Designing a minibinder against a metallopeptidase family protein

The site on this metallopeptidase family protein posed a mixed chemical problem. Aromatic and aliphatic side chains lay close to acidic and basic ones, so a binder had to cover nonpolar surface without stranding the charges beside it.

Target sequence: MFPVSRERFEAAVMQAIEAIPAEFQPYLEDIHFLVADDSGLRLFGLYEGAGVLAETNLPPRITLFKDTHEHFAESWQELETQVRRTLEHEIGHHFQMGEQELPH

Starting minibinder, 86 residues: MIKRKKLTKKERKKARKKTKKILKFAEKLEKKLKKKGKEDSPKGKKVKRYVRLAKFQLWILDSGNDDPDSLEEIDVEELERIANEN

Structure prediction before any mutation:
Amino acid sequence: MFPVSRERFEAAVMQAIEAIPAEFQPYLEDIHFLVADDSGLRLFGLYEGAGVLAETNLPPRITLFKDTHEHFAESWQELETQVRRTLEHEIGHHFQMGEQELPH
Amino acid sequence: MIKRKKLTKKERKKARKKTKKILKFAEKLEKKLKKKGKEDSPKGKKVKRYVRLAKFQLWILDSGNDDPDSLEEIDVEELERIANEN
């Protein structure tokens, strides 16, 4: 376990997003990146495609769960590396799901 | 995940070679559909996504990410079906 402040965790997330090559950055602009605590499921991240609910036109979302990252890391380097892996994994889902998966 | 499986150097090299072949195939198909004016069709949009995904996976493999779950989402059979359709 390696606890960090929310500010430090969010900075790691931002740094990992910025490290993604410029050619992919335009495709990330419509994603809403969130940090949340995960008190129940031990998830590292969650990708949610654009919603189909009648009252929502929300963009795709990627949530990173701070508590899970803290739980499994033994150092800052391990936590930072896992944040990068989580982002890369969830962005992969975004590229696979495509814009036509759900109606407007 | 308490016990992660990691890609070996050999597995990473093999995955990279396979992904490069998929990328070249998808790029050729993308160009073919563009010449036919079908780049924005449903199939054309799928091919664009496969090109983007293959490029992203090559970057992941070159960046040192050894998580095998990040690498196995390209449907080569769908690309082949698109290529074989009129």
């Amino acid at each position: 376990m390696f606890p960090v402040s929310r500010e430090r965790f969010e900075a790691a997330v931002m740094q990992a997003i910025e490290a993604i090559p410029a050619e992919f950055q335009p495709y990330l602009e419509d994603i809403h990146f969130l940090v949340a605590d995960d008190s129940g499921l031990r998830l590292f991240g969650l990708y949610e495609g654009a919603g189909v609910l009648a009252e929502t036109n929300l963009p795709p979302r990627i949530t990173l769960f701070k508590d899970t990252h803290e739980h499994f890391a033994e150092s800052w380097q391990e936590l930072e590396t896992q944040v990068r892996r989580t982002l890369e994994h969830e962005i992969g889902h975004h590229f696979q799901m495509g814009e036509q998966e759900l109606p407007h | 995940m308490i016990k992660r499986k990691k890609l070996t150097k050999k597995e990473r090299k093999k995955a990279r070679k396979k992904t490069k072949k998929i990328l070249k195939f998808a790029e050729k198909l993308e160009k073919k559909l563009k010449k036919k004016g079908k780049e924005d069709s449903p199939k054309g949009k799928k091919v664009k996504r496969y090109v983007r995904l293959a490029k992203f996976q090559l970057w992941i493999l070159d960046s040192g990410n050894d998580d095998p779950d990040s690498l196995e989402e390209i449907d080569v059979e769908e690309l082949e079906r698109i290529a074989n359709e009129n």

Every structure and outcome here was computed, not measured, with the effect of each sequence change inferred from a predicted complex. Mutations were made only in the binder, each time on the working design, meaning the best so far. At the start, the binder's second helix lay across the target's helices, and its loops supplied further contacts.

1. With I2→G and R4→F, the predicted grip on the target neither tightened nor loosened. In the N-terminal loop, G2 gave up the contact with target F72. F4 packed against target Q82 and R85, replacing a hydrogen bond to Q82 and a like-charge approach to R85. Binder D66 also lost its salt bridge to target R85. Gains and losses may have cancelled, and the starting sequence remained the working design.

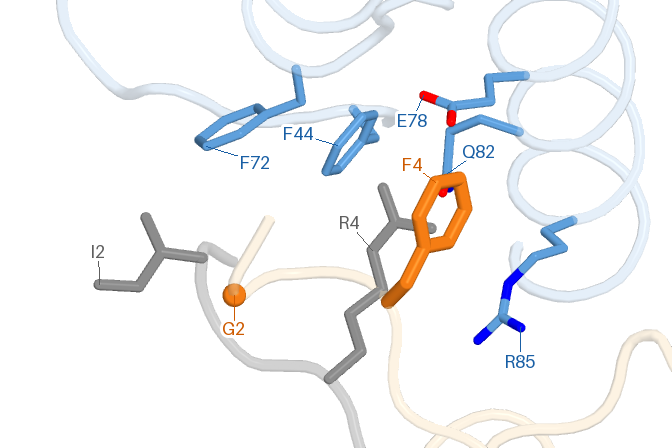
Binder R4→F and I2→G near target F72, Q82 and R85, with old side chains gray, new ones orange and target residues blue. Only one of the repeated predictions is pictured each time, with dashes for its possible hydrogen bonds; a bond that most other predictions lack is treated as absent in the text.

2. The binder bearing R4→F, R16→Y and I60→M was predicted to perform like the working design. F4 now lay against target F44 and Q82, and binder M1 took over from I2 at target F72. Position 16, in the first helix, made no lasting target contact, while M60, in the second, met target E88 as isoleucine had. Nothing was kept.

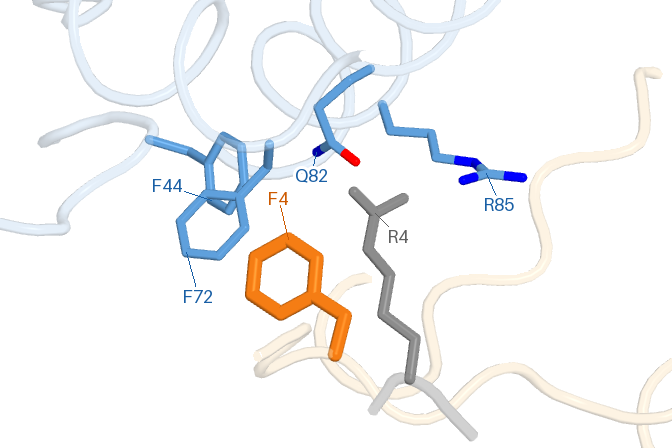
Binder R4→F beside target F44, Q82 and R85.

3. For R49→K with S63→N, computed binding stayed put. Both positions lay in the second helix. K49 kept the positive charge but left target G98 and only grazed F95, Q96 and M97. N63 brushed target R84 and E88, little more than serine had done. Binder E72 gained contact with target Q96, but the working design stood.

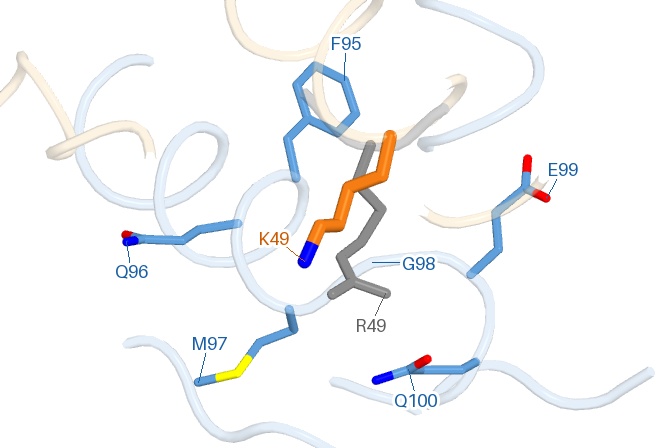
Binder R49→K near target F95, Q96, M97 and G98.

4. In silico, the affinity of the K45→R, R49→K and S63→N variant was on par with the working design. In the second helix, R45 lost lysine's contact with target Q100 and skimmed E99. K49 rested on target G98 and E99, and N63 formed a hydrogen bond to target E88. That extra bond brought no net gain, and these mutations were dropped.

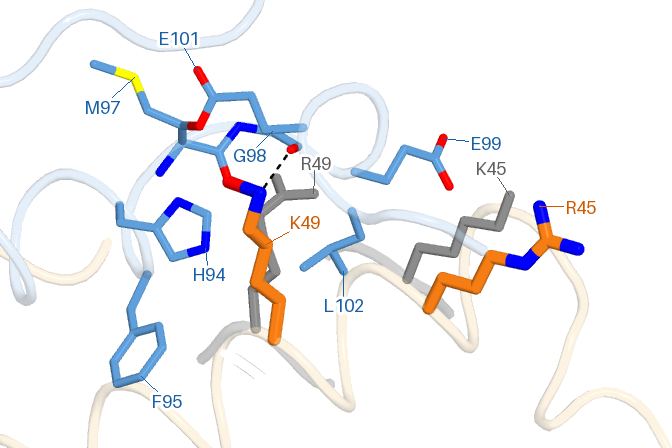
Binder R49→K and K45→R near target G98 and E99.

5. R49→P with F56→Q seemed to hurt predicted binding severely, and the pair was rejected. No reliable pose emerged. F56 had been surrounded by target F24, E88, I91, G92 and F95, a largely nonpolar patch ill suited to a polar amide. Proline, lacking a backbone NH, could also have disrupted the second helix. Either might explain the loss.

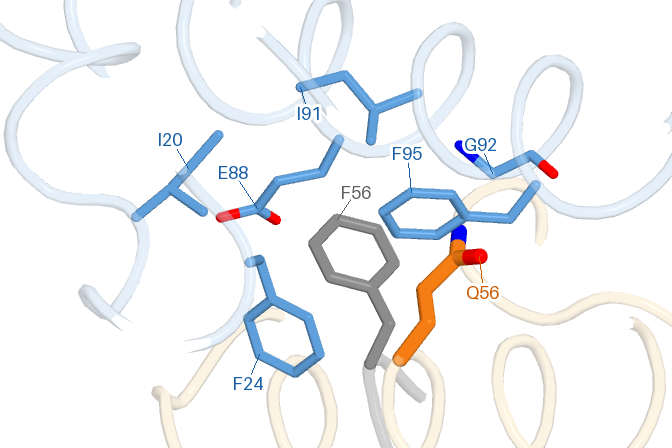
Binder F56→Q, laid onto the earlier design's pose, among target F24, I91, G92 and F95.

6. Our model estimated that R49→K with R52→F diminished binding, and it could not place this discarded variant with confidence. R52, in the second helix, had lain against target Y27 and F95. Since K49 had been tolerated earlier, suspicion fell on F52. Arginine's flexible chain and flat, charged tip may have suited those rings better than another ring did.

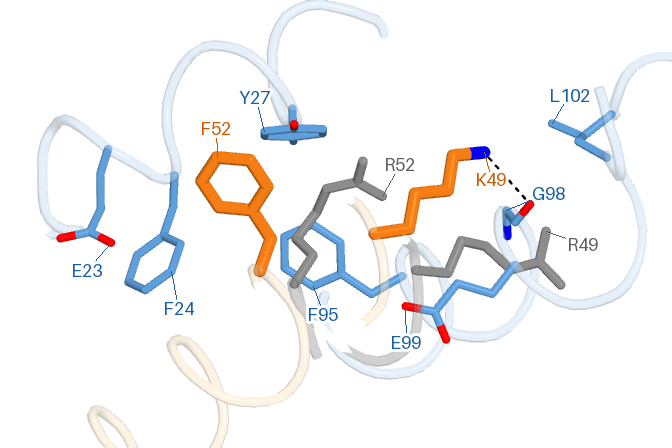
Binder R49→K and R52→F near target Y27, F95 and G98.

7. With R49→K, K55→D and F56→M, the predicted grip loosened, and no dependable pose was found. K55 had leaned on target F24, which the short, acidic aspartate would struggle to reach. Methionine kept position 56 nonpolar but lacked the ring's broad face. Their effects could not be separated, and the design was set aside.

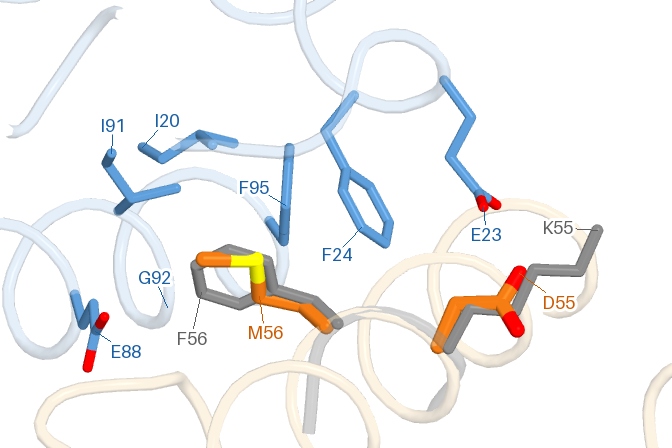
Binder F56→M and K55→D, laid onto the earlier design's pose, near target F24, I91 and F95.

8. The binder bearing K45→R and W59→F outperformed the working design in the prediction and replaced it. R45 made no lasting target contact. F59, in the second helix, met target I20, P21 and E88, just as tryptophan had. Binder N65, S70 and E72 gained contacts with target R85, H89 and Q96, respectively, while binder L53 and I60 lost contacts with target Q96 and E88. The smaller ring may have let the binder settle differently, though neither mutation was tested alone.

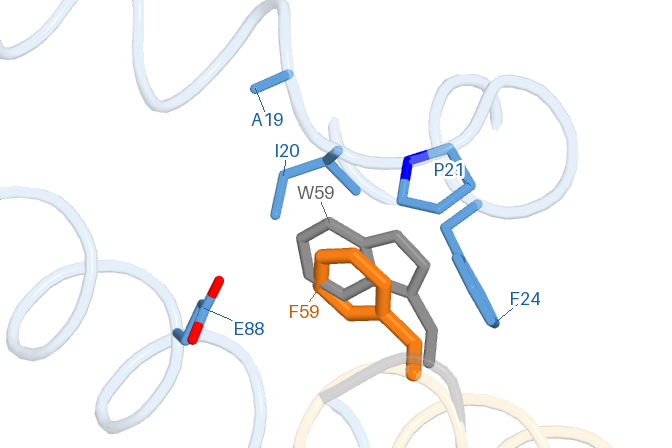
Binder W59→F beside target I20, P21 and E88.

9. For R45→H, F56→M and D69→Y, computed binding went down sharply, leaving no trustworthy pose. Position 45 had been free of steady contacts, and loop residue D69 had been part of a backbone hydrogen bond with target H89. Losing the ring at 56 again accompanied a decline, although tyrosine could also have disturbed the loop. The working design was unchanged.

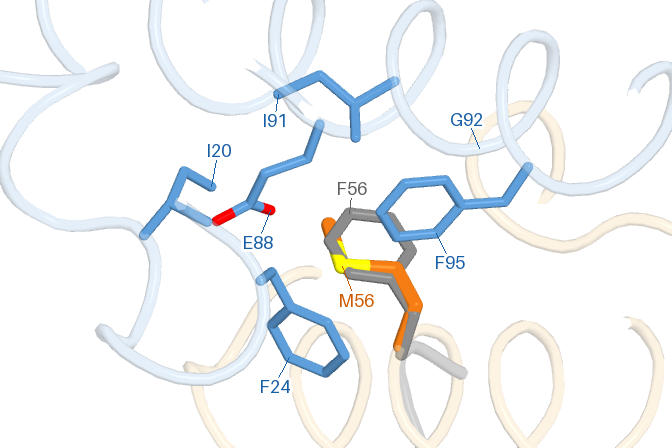
Binder F56→M among target I20, F24, I91 and F95.

10. In silico, the affinity of the R49→W and K55→F variant declined steeply, and it was not kept. Its pose was too uncertain to interpret. Flexible, basic side chains that had touched target G98 and F24 were replaced by rigid rings, which perhaps fitted poorly at the rim of the nonpolar patch.

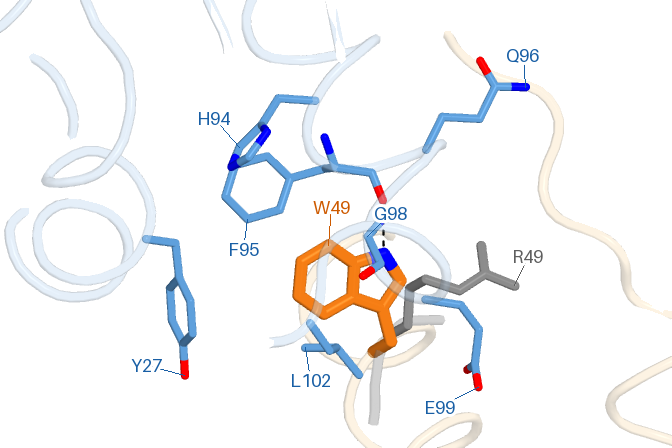
Binder R49→W near target Y27, F95 and G98.

11. K5→R with S63→D seemed to help predicted binding greatly, giving a new working design. Loop position 5 had no steady target contact before or after. Whereas S63 had only brushed the target, D63 formed salt bridges with target R84 and R85 and a backbone hydrogen bond with R85, despite lying near acidic E88. Binder D66 lost its bridge to target R85, binder K6 moved away from that like charge, and binder S70 gained a hydrogen bond to target H89. Pairing a carboxylate with both arginines was the likeliest source of the gain, although it was not isolated.

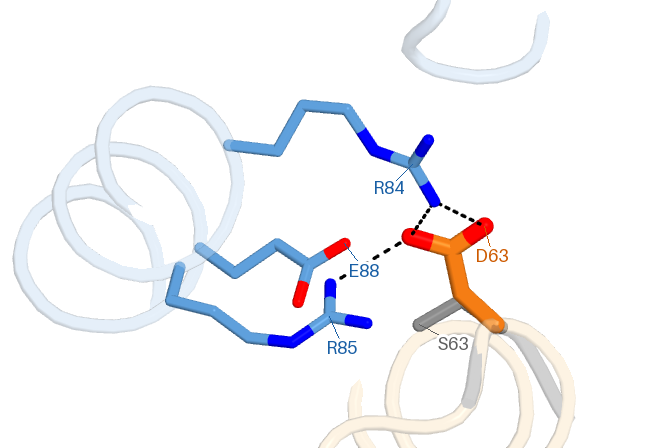
Binder S63→D beside target R84, R85 and E88.

12. Our model estimated that F59→L with G64→V greatly diminished binding, so both were rejected. L59 touched target P21 and F24 but no longer I20 or E88. In the following loop, V64 pressed on target T81 and R84, where glycine had only grazed R85. Binder D63 lost its salt bridge and backbone bond to target R85, suggesting that either the missing ring or the crowded turn had displaced it.

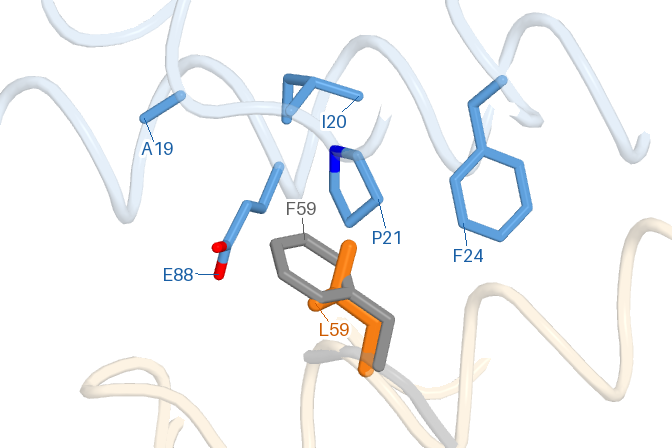
Binder F59→L near target I20, P21, F24 and E88.

13. With R52→Y, N65→D and E72→Q, the predicted grip loosened markedly. Y52 added contact with target F24 but lost arginine's hydrogen bond to Y27. In the loop, D65 traded a hydrogen bond to target E88 for salt bridges with R84 and R85, and Q72 added a hydrogen bond to target Q96. Meanwhile binder D63 lost its bonds to target R85, and binder S70 its hydrogen bond to target H89. The neighbouring aspartates may have competed for the same arginines. None of the three was retained.

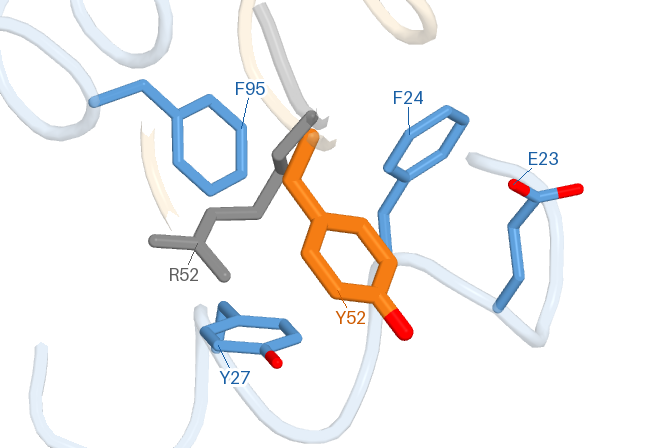
Binder R52→Y beside target F24, Y27 and F95.

14. The binder bearing K34→E, I60→M and L71→F was predicted to outperform the working design and took its place. Neither position 34, in the first helix, nor loop position 71 touched the target steadily. M60 lay against target E88 as isoleucine had, and binder D63 now packed there too. These contacts did little to explain the gain, especially as I60→M had appeared in design 2 without net benefit.

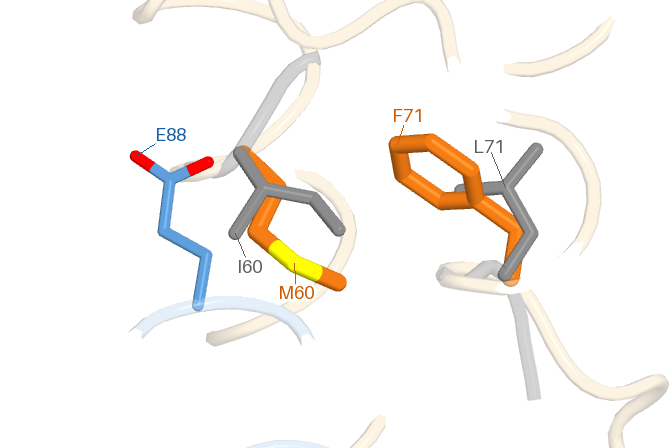
Binder I60→M and L71→F, shown with target E88.

15. For R4→F with D63→N, computed binding went down sharply, and the pair was discarded. Position 4 now had no lasting target contact with either side chain. N63 made a hydrogen bond to target E88 but lost the links to R84 and R85. Because asparagine resembles aspartate in shape, this pointed to the missing charge as the cause.

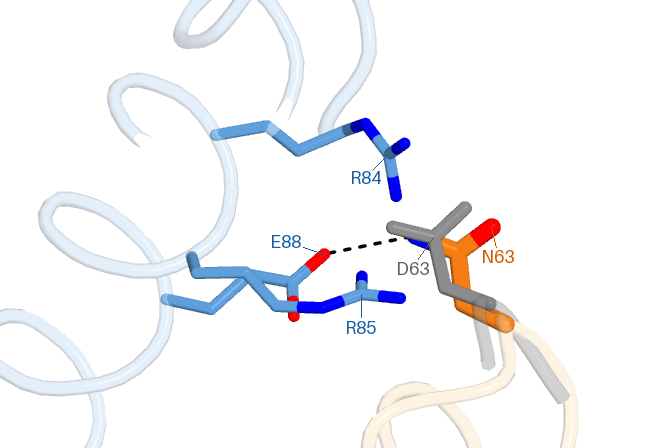
Binder D63→N beside target R84, R85 and E88.

16. In silico, the affinity of the L29→I, V51→I and S70→D variant was on par with the working design, which stayed. The two helical isoleucines made no steady target contact. Loop residue D70 preserved serine's packing and hydrogen bond with target H89, so either polar group seemed to serve. Binder F56 and F59 slipped off target I20, and binder D69 lost its backbone bond with target H89, at no evident net cost.

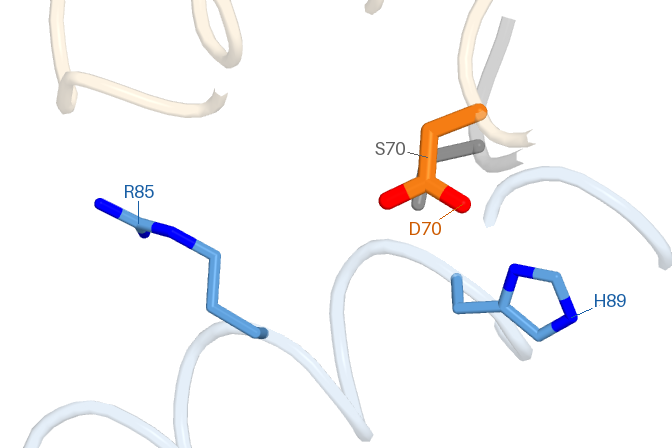
Binder S70→D near target R85 and H89.

17. R49→K with D63→N seemed to hurt predicted binding and was not adopted. K49 left target G98 and only skimmed F95, Q96 and E99. N63 held the backbone bond with target R85 and hydrogen-bonded to E88, but could form no salt bridges. Hydrogen bonds apparently could not stand in for the charge pairing.

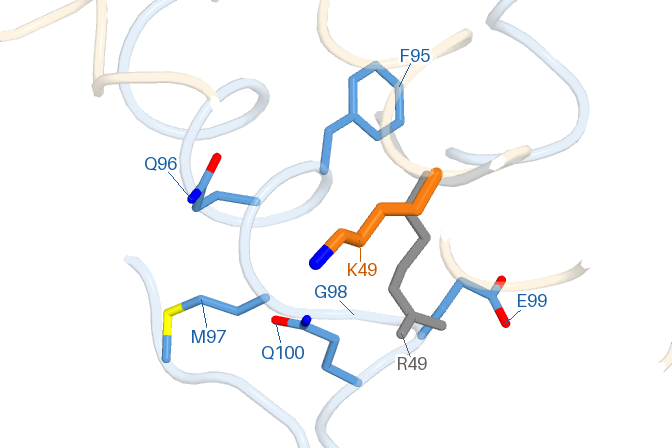
Binder R49→K near target F95, Q96, G98 and E99.

18. Our model estimated that D40→N with R49→K did not change binding, so the working design stood. Loop position 40 made no steady target contact, K49 rested on target G98 as arginine had, and binder D63 lost only its packing on target E88. Tolerance of K49 here suggested that D63→N had caused the previous decline.

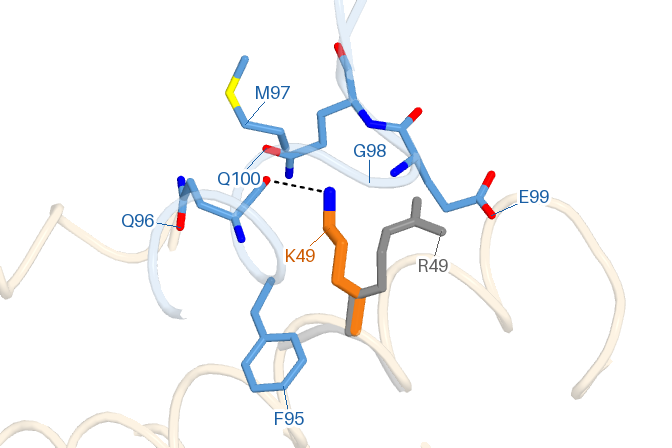
Binder R49→K near target M97, G98 and E99.

19. With R49→I, F56→Y and D63→N, the predicted grip loosened greatly. The binder shifted, and I49 moved from target G98 to target Y27, V52, L53 and M97. Y56 stayed on the nonpolar patch and hydrogen-bonded to the backbone of target E88, but lost I20. N63 again lacked the salt bridges. The new contacts did not compensate, blame could not be assigned to one mutation, and the design was rejected.

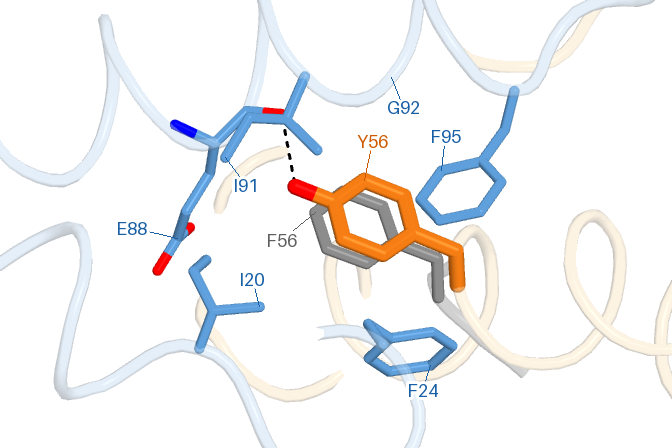
Binder F56→Y among target F24, E88, I91 and F95.

The best design overall was design 14, which carried K5→R, K34→E, K45→R, W59→F, I60→M, S63→D and L71→F. It was predicted to bind far better than the starting sequence, with a confidently modelled interface.

Final sequence: MIKRRKLTKKERKKARKKTKKILKFAEKLEKKLEKKGKEDSPKGRKVKRYVRLAKFQLFMLDDGNDDPDSFEEIDVEELERIANEN

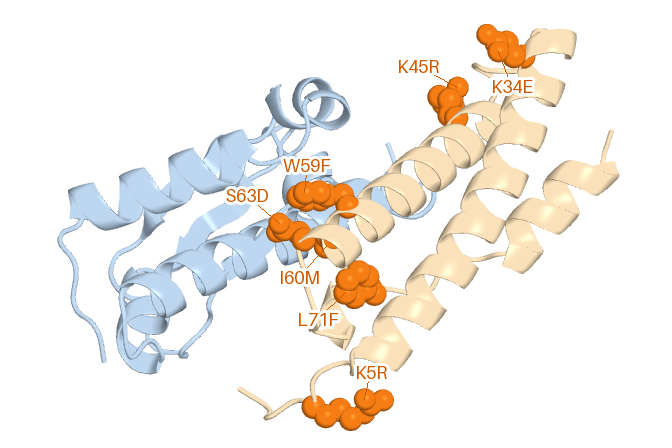
The final complex, with the target pale blue, the binder pale orange and side chains that differ from the start as orange spheres.

The predictions favored a helix that presented aromatic rings to the target's nonpolar patch and a carboxylate to its arginines. Binder F56 covered target I20, F24, I91, G92 and F95, with F59 alongside on target I20, P21, F24 and E88. Aspartate at binder position 63 paired with target R84 and R85, where serine and asparagine made no salt bridges.

Around this core, the predictions favored long, basic side chains on the binder: arginine or lysine at 49 by target G98, R52 against target Y27 and F95, and K55 on target F24. Binder L53 and M60 added packing on target Q96 and E88. In the binder's loop, N65 hydrogen-bonded to target E88, serine or aspartate at 70 to target H89, and E72 lay against target Q96.

The changes to avoid, all judged from combined mutations, were replacing F56, removing the charge at 63, and putting rings at 49, 52 or 55. Designs with leucine at 59 and valine at 64, or a second aspartate at 65, also fared poorly in the predictions, and both broke the link between binder D63 and target R85.